The target is a pentapeptide repeat-containing protein, with the sequence: MDDLFADLSIRNRSLTREAVQALRGTQTLIGCDLEEADLSRLDLSGWTFEHCNLRRADLTGAILARTAWRSCRGAFAGFVGADLSEAAFTACDLNNAVLKRATLEGARFSGCKLTGADLSEVKAIDLHFEEVLLISAKLAGRSFRKASLMRVDFSQADLRKCDFRMTSFEGCSLREAIVDGARFEGADLRGADLGGVRLGDASRFRGATISREQAAQLLGEVGLNVR

The starting design is a 92-residue minibinder, with the sequence: MRRKKRRYDDDLEDAVEFMENQFKMYADIFKEEKNLNEEQFEELLERFSKQQFKQALEYAKEYGGDDEQLKQLEKLNEKLTKEFKKEFKKKK

This is the structural model for those sequences.
Amino acid sequence: MDDLFADLSIRNRSLTREAVQALRGTQTLIGCDLEEADLSRLDLSGWTFEHCNLRRADLTGAILARTAWRSCRGAFAGFVGADLSEAAFTACDLNNAVLKRATLEGARFSGCKLTGADLSEVKAIDLHFEEVLLISAKLAGRSFRKASLMRVDFSQADLRKCDFRMTSFEGCSLREAIVDGARFEGADLRGADLGGVRLGDASRFRGATISREQAAQLLGEVGLNVR
Amino acid sequence: MRRKKRRYDDDLEDAVEFMENQFKMYADIFKEEKNLNEEQFEELLERFSKQQFKQALEYAKEYGGDDEQLKQLEKLNEKLTKEFKKEFKKKK
């Protein structure tokens, strides 16, 4: 019911920390400018942000559970240690966003740009990515076990020690990703571009499914001329 | 809205910071790599440098970068690549 009267939303304003703190109840912000705003440790749970500018905003430790973010610009936004449980990001630019140590349980990213984003040490069960650019993102140690990944671009990402066991890939890329220590046992990799991927320990691919073309790519990286 | 028309300096700042963050990440990763010989390292660094510059270029163009910004990013990429090579060889 919070959005029953969308006409009561806050539109096209530049908002300071103090202005945001003065707002009561769950808010919908549309077209608002929060660039570089200090929103750290605020409780904004359940809020909706549509077409807002959050470039370099500081959301460190903010409570953002069940927030909705639609078509926002959040390059370099800081979510360090933020609670983003069940948050939903749709069509957002979060390039270089810092999500380190954030809680992302049940969070969803759809149609988002997360190029260069830092997702290290996140707490995430049921984190969902669909149609997401994670190019050059920091994801080391992340579990995707049994996930079905759709149109996710992990090119050049730090995927060291990630768990991809029994993961399926459709329309994805792992091109030049760093996969040292990652687990791929039982994965179906046929929907992923594996160009430039270096596999140091083949046992971590036991039971994985690859195509002939992918086999040639992988062997080329260990120095074989495949013709 | 206001960012699109103010100036190019904000876009260059973002692209520079992206580029520096990427070299930091790779420096940290390569510090721990024990199995690269010099030829493997140079090959990976060359591919990384090309791809990283391509991403920084797309980043700058997304926010309105011009030819002068592109030249500055190319010079920075070359500088950081040379510094990274020197650091890796010192550890040998």

The site lies almost entirely in target loops. Binder helix 1 runs from target Arg55, Arg56 and Phe76, past Asn96 and Ser136, to Arg160 and Ile178. Helix 2 lies alongside, reaching target Asn95, Gln156 and Arg198. All structures are computed, and every effect on binding is a model's judgment of the interface, not a measurement. Mutations are in the binder, and each mutant is compared with the parent sequence, the best design up to that point.

The first mutant changes arginine 2 to histidine, aspartate 14 to phenylalanine and glutamate 17 to leucine. Arg2 grazes target Glu35, while Asp14 forms salt bridges with target Arg55 and Arg56, and Glu17 with Arg56. Predicted affinity is lower. Both new hydrophobic side chains touch target Phe76, but neither can pair with an arginine, which probably explains the loss.

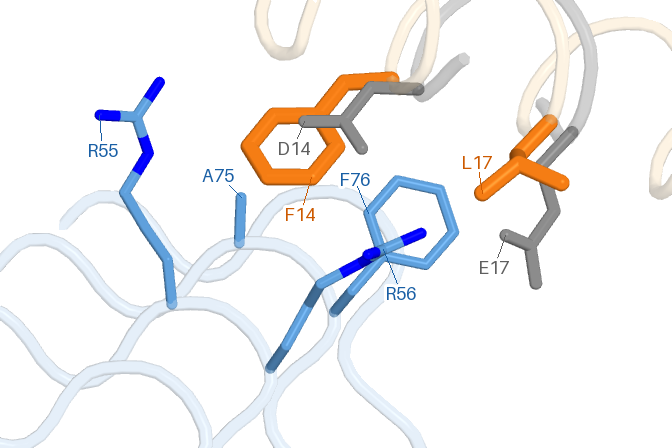
Aspartate 14 to phenylalanine and glutamate 17 to leucine near target Arg55, Arg56 and Phe76, with old side chains gray, new ones orange and target residues blue. Dashes in these pictures mark polar contacts in a single prediction; the description keeps to bonds found in a majority of the models.

Lysine 5 to asparagine, phenylalanine 18 to tyrosine and lysine 92 to arginine are tested together. Only Phe18 contacts the target, at Asn96, Thr115, Gly116 and Ser136. The calculation finds the set harmless but no better, and the parent sequence stays. Tyr18 keeps these neighbors and adds a hydrogen bond to Ser136, with no evident net benefit.

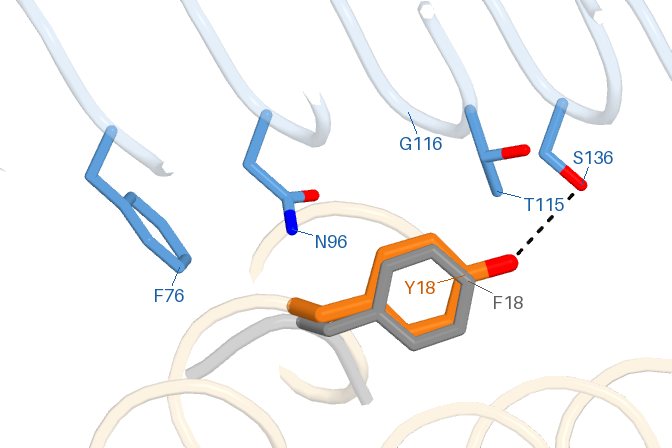
Phenylalanine 18 to tyrosine among target Asn96, Thr115, Gly116 and Ser136.

Another mutant combines arginine 6 to lysine, tyrosine 8 to glycine and glutamine 51 to leucine. Gln51, in helix 2, rests against target Gln156, and the others have no lasting contact. It is predicted to bind more tightly and becomes the parent sequence. Leu51 lies against target Glu176, perhaps covering its aliphatic stem, although the three mutations are not separated.

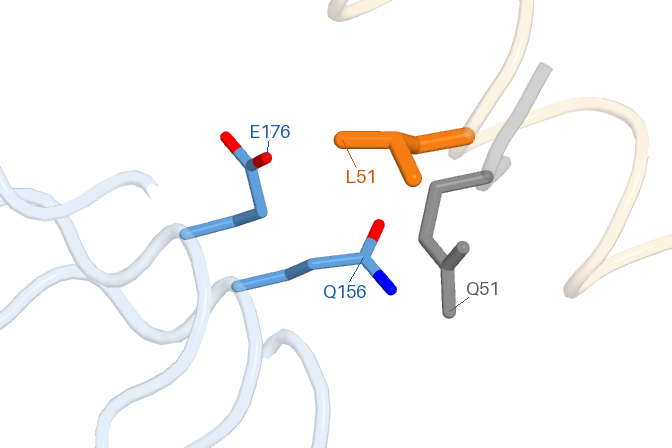
Glutamine 51 to leucine beside target Gln156 and Glu176.

Arginine 7 to asparagine and aspartate 10 to methionine next accompany phenylalanine 18 to tyrosine. Arg7 sits near the like-charged target Arg73, Asp10 touches target Arg55 near Glu35, and Phe18 lies over target Gly116 and Ser136. Predicted affinity is much lower. Met10 only brushes Arg55, Tyr18 loses Gly116 and Ser136, and binder Tyr59 loses its hydrogen bond to target Asn96. Since Tyr18 was tolerated earlier, its companions or the changed background may be responsible.

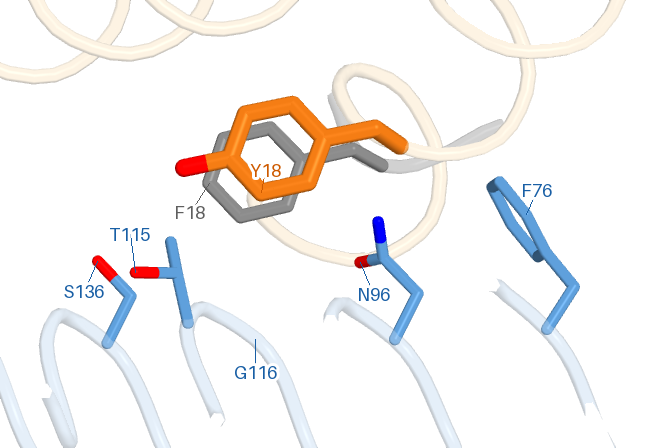
Phenylalanine 18 to tyrosine, shown with target Phe76, Asn96, Thr115, Gly116 and Ser136.

Aspartate 14 to valine alters only the residue that bridges target Arg55 and Arg56. The calculation strongly disfavors it. Val14 still touches target Phe76, but the salt bridges vanish and binder Asp10 leaves Arg55. The negative charge therefore appears to matter more here than hydrophobic contact.

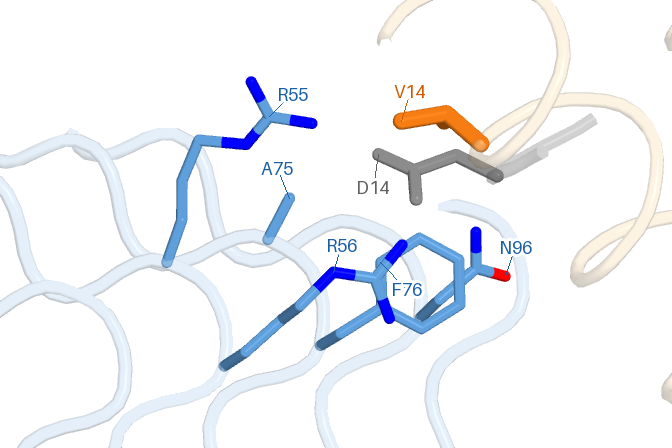
Aspartate 14 to valine near target Arg55, Arg56 and Phe76.

Aspartate 14 to phenylalanine is then joined by isoleucine 29 to aspartate and leucine 51 to valine. In the parent sequence, Asp14 pairs with the target arginines, Ile29 contacts target Arg160 and Ile178, and Leu51 meets target Glu176. This mutant is expected to be a far weaker binder, and the model cannot place it reliably. Losing a charge pair at one end of helix 1 and hydrophobic contact at the other is a plausible cause.

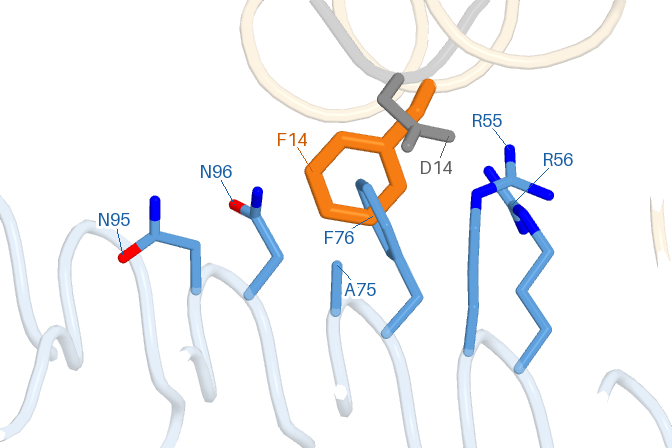
Aspartate 14 to phenylalanine near target Arg55, Arg56 and Phe76, with the mutant laid onto the parent's pose.

A further mutant carries aspartate 14 to tyrosine, tyrosine 59 to leucine and tyrosine 63 to asparagine. Besides the Asp14 salt bridges, these positions supply hydrogen bonds from Tyr59 to target Asn96 and from Tyr63 to target Asp93. It is predicted to bind much more weakly. No dependable binding mode emerges, and the loss of Asp14 could be sufficient explanation.

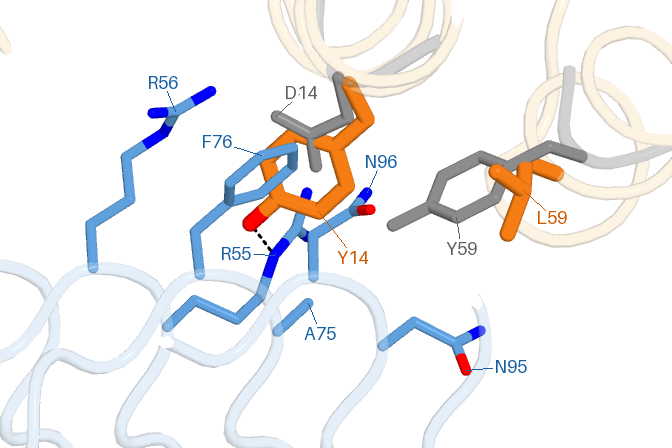
Aspartate 14 to tyrosine and tyrosine 59 to leucine near target Arg55, Arg56, Asn95 and Asn96.

Glutamate 32 to aspartate, tyrosine 59 to phenylalanine and lysine 89 to leucine come next. Glu32 pairs with target Arg160, Tyr59 meets target Asn95 and Asn96, and Lys89 is off the interface. Predicted affinity is higher, and all three are carried forward. Phe59 gives up the hydrogen bond but lies against Asn95 and target Thr115. Binder Asp28 takes over Arg160 from position 32, Leu51 adds target Gln156, and Tyr63 releases target Asp93. The gain may come from this resettling and cannot be assigned to one mutation.

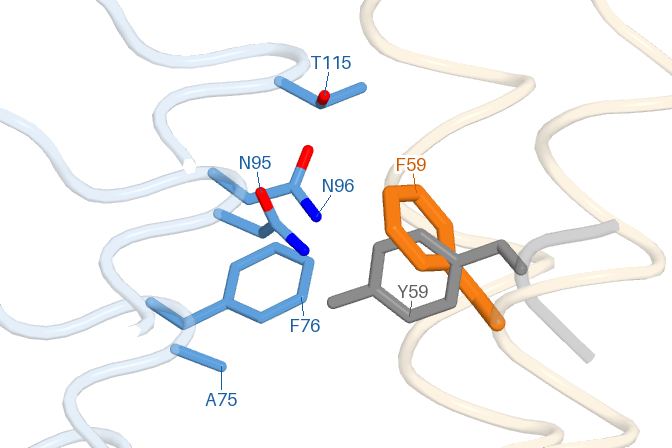
Tyrosine 59 to phenylalanine beside target Asn95, Asn96 and Thr115.

The next mutant has arginine 7 to tyrosine, phenylalanine 18 to threonine and methionine 25 to glutamine. Arg7 now has no steady partner, Phe18 covers target Asn96, Gly116 and Ser136, and Met25 lies along target Lys138 and Asp158. The combination is predicted to be harmful. Thr18 hydrogen bonds to Asn96 and Gln25 to the Ser136 backbone, but binder Gln22 loses its own bond to that backbone. The new polar contacts seem a poor exchange for the nonpolar surface removed.

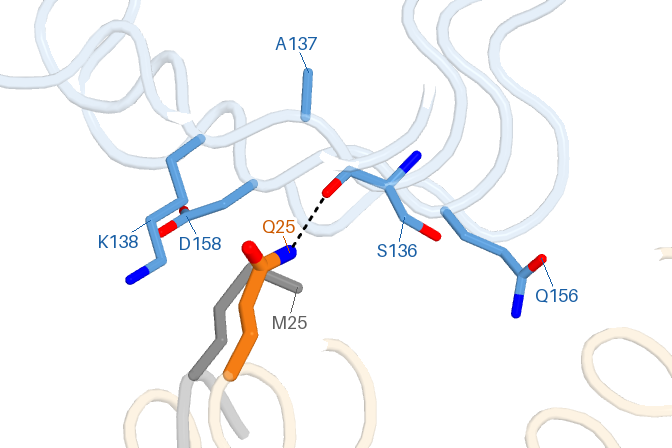
Methionine 25 to glutamine near target Ser136, Lys138 and Asp158.

Lysine 5 to asparagine, phenylalanine 30 to leucine and phenylalanine 84 to leucine all replace residues without steady target contacts. Predicted affinity is essentially unchanged, and they are not kept. The new residues also stay clear of the target, and a salt bridge from binder Asp32 to target Arg160 appears without evident advantage.

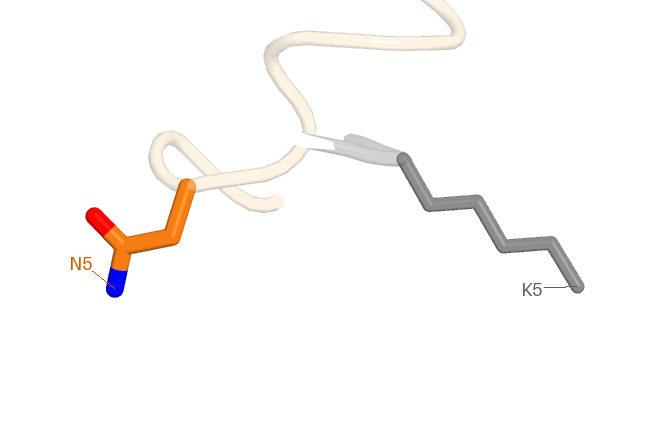
Lysine 5 to asparagine, with the old binder laid onto the new pose and no target residue close enough to draw.

Glutamine 22 to glutamate, isoleucine 29 to alanine and phenylalanine 59 to leucine are introduced together. Gln22 bonds to the target Ser136 backbone, Ile29 sits among target Asp158, Arg160 and Ile178, and Phe59 touches target Asn95 and Thr115. The mutant is heavily disfavored by the calculation, and its placement is uncertain. Glutamate lacks glutamine's hydrogen bond donor and alanine fills less space than isoleucine, so either could contribute.

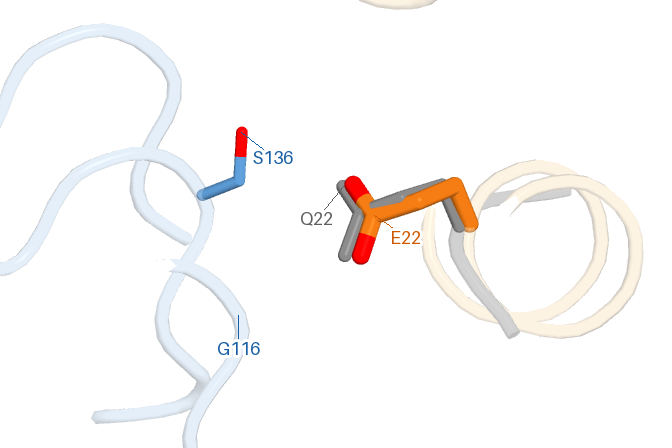
Glutamine 22 to glutamate near target Gly116 and Ser136, with the mutant laid onto the parent's pose.

Glutamine 72 to glutamate changes a helix 3 residue that does not contact the target. It is predicted to be harmless, without improving on the parent sequence. Glu72 likewise finds no partner, so its charge probably has little to act on.

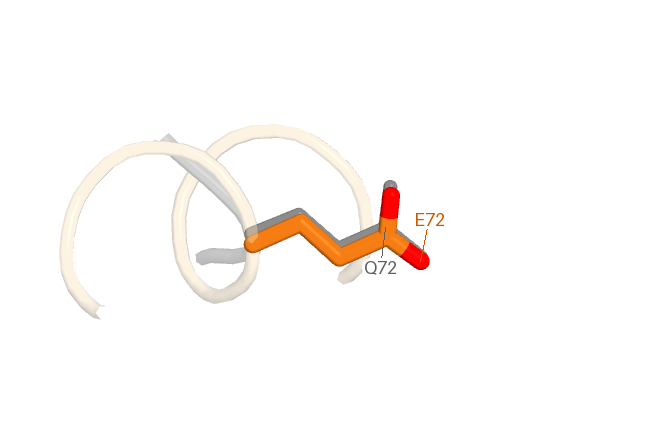
Glutamine 72 to glutamate, with no target residue close enough to draw.

Arginine 7 to aspartate is combined with methionine 25 to isoleucine and leucine 51 to glutamate. Arg7 is unengaged, Met25 reaches target Lys138 and Asp158, and Leu51 spans target Gln156 and Glu176. A much weaker binder is expected. Ile25 merely skims target Ser136, and Glu51 hydrogen bonds to Gln156 but leaves Glu176. The branched isoleucine may lack methionine's reach, and glutamate may be repelled by Glu176.

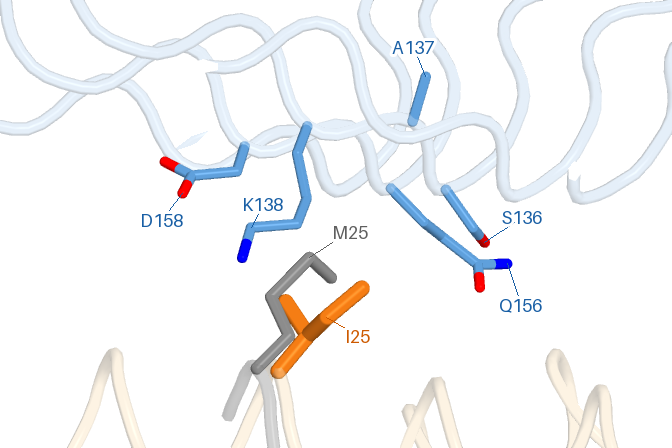
Methionine 25 to isoleucine near target Ser136, Lys138 and Asp158.

Isoleucine 29 to methionine changes only the side chain set among target Asp158, Arg160 and Ile178. Predicted affinity falls sharply. The model gives no trustworthy arrangement, so contacts cannot explain the result. Because methionine is also hydrophobic, the compact, branched shape of isoleucine is probably important.

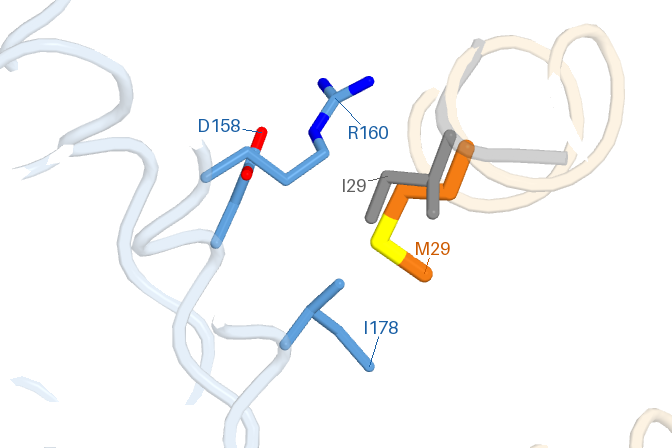
Isoleucine 29 to methionine among target Asp158, Arg160 and Ile178.

Glutamate 17 to valine, asparagine 21 to methionine and tyrosine 26 to asparagine all fall in helix 1. Glu17 pairs with target Arg56, while Asn21 lightly touches target Phe76 and Tyr26 grazes target Gln156 and Ile178. The mutant is predicted to bind far more weakly, with no convincing docked position. The lost salt bridge may contribute, as may the low helix propensity of valine and asparagine.

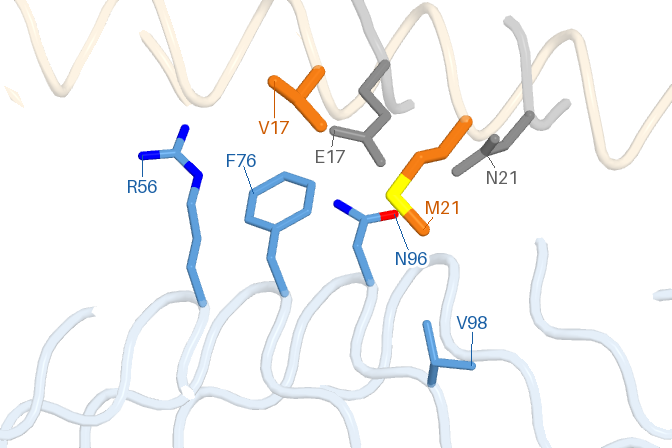
Glutamate 17 to valine and asparagine 21 to methionine near target Arg56, Phe76 and Asn96.

Phenylalanine 59 to glutamine replaces the ring that rests on target Asn95 and Thr115. The calculation rates it about level with the parent sequence, which is retained. Gln59 hydrogen bonds to target Asn96, suggesting that a polar contact can substitute for the ring here.

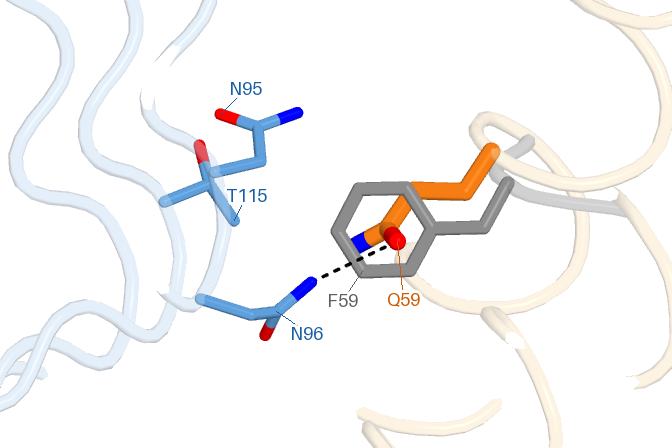
Phenylalanine 59 to glutamine beside target Asn95, Asn96 and Thr115.

Phenylalanine 18 to tryptophan is tested with glutamate 33 to aspartate and leucine 51 to isoleucine. Phe18 lies over target Asn96, Gly116 and Ser136, Glu33 is near the like-charged target Asp180, and Leu51 touches target Gln156 and Glu176. The set is predicted to be very harmful. Ile51 keeps its neighbors, and Asp33 pairs with target Arg198 but remains near Asp180. Trp18 leaves Gly116 and Ser136 while reaching target Thr115, so the larger ring may fit poorly.

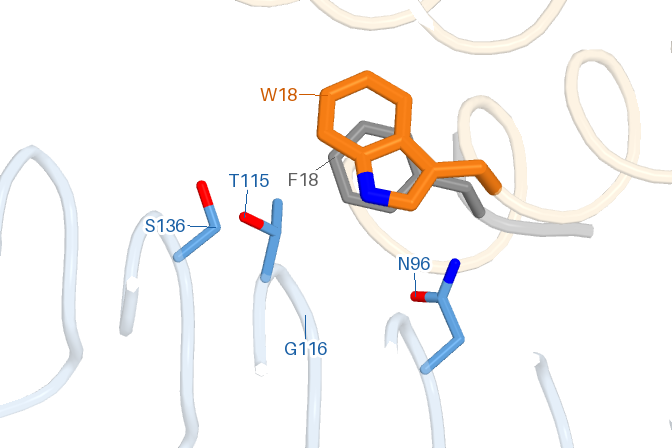
Phenylalanine 18 to tryptophan among target Asn96, Thr115, Gly116 and Ser136.

Glutamate 33 to alanine changes only the loop residue lying near target Asp180. This mutant is predicted to bind more tightly and becomes the parent sequence. Ala33 makes no steady contact, and binder Asp32 pairs with target Arg160. That pairing appeared earlier without benefit, so relief of charge repulsion is the likelier reason.

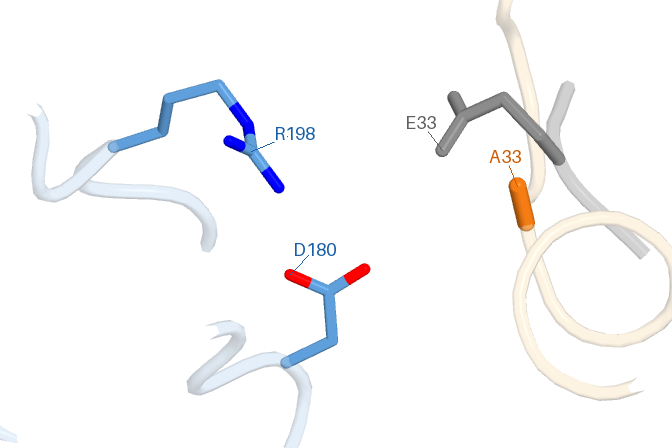
Glutamate 33 to alanine near target Asp180 and Arg198.

The best design overall carries Lys6, Gly8, Asp32, Ala33, Leu51, Phe59 and Leu89. Its interface is modelled with confidence, and its predicted affinity is far higher than that of the starting design.

Its sequence is: MRRKKKRGDDDLEDAVEFMENQFKMYADIFKDAKNLNEEQFEELLERFSKLQFKQALEFAKEYGGDDEQLKQLEKLNEKLTKEFKKEFLKKK

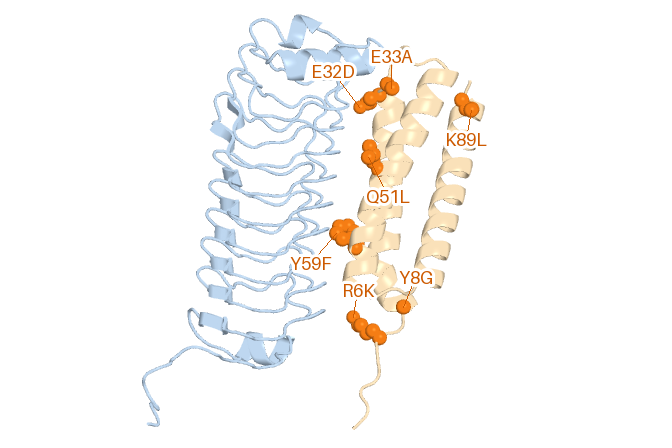
The final complex, with the target pale blue, the binder pale orange and side chains that differ from the start as orange spheres.

The predictions favor a binder whose first helix presents acidic residues to the target's arginines, with Asp14 and Glu17 facing Arg55 and Arg56, and Asp32 facing Arg160. Between these, they favor Phe18 over target Gly116 and Ser136, Gln22 bonded to the Ser136 backbone, Met25 along target Lys138 and Asp158, and Ile29 against target Ile178. On helix 2, they favor leucine at 51 beside target Gln156 and Glu176, and accept phenylalanine or glutamine at 59. Binder Arg47, never varied, pairs with target Glu176 and Glu221.

The clearest things to avoid, each isolated by a single mutation, are losing the acid at 14, replacing Ile29 even with methionine, and keeping glutamate at 33 near target Asp180. The preferences at 17, 18, 22, 25 and 51 rest on combined mutations and are less certain. Added hydrogen bonds do not reliably raise predicted affinity, and mutants changed only away from the interface leave it about the same.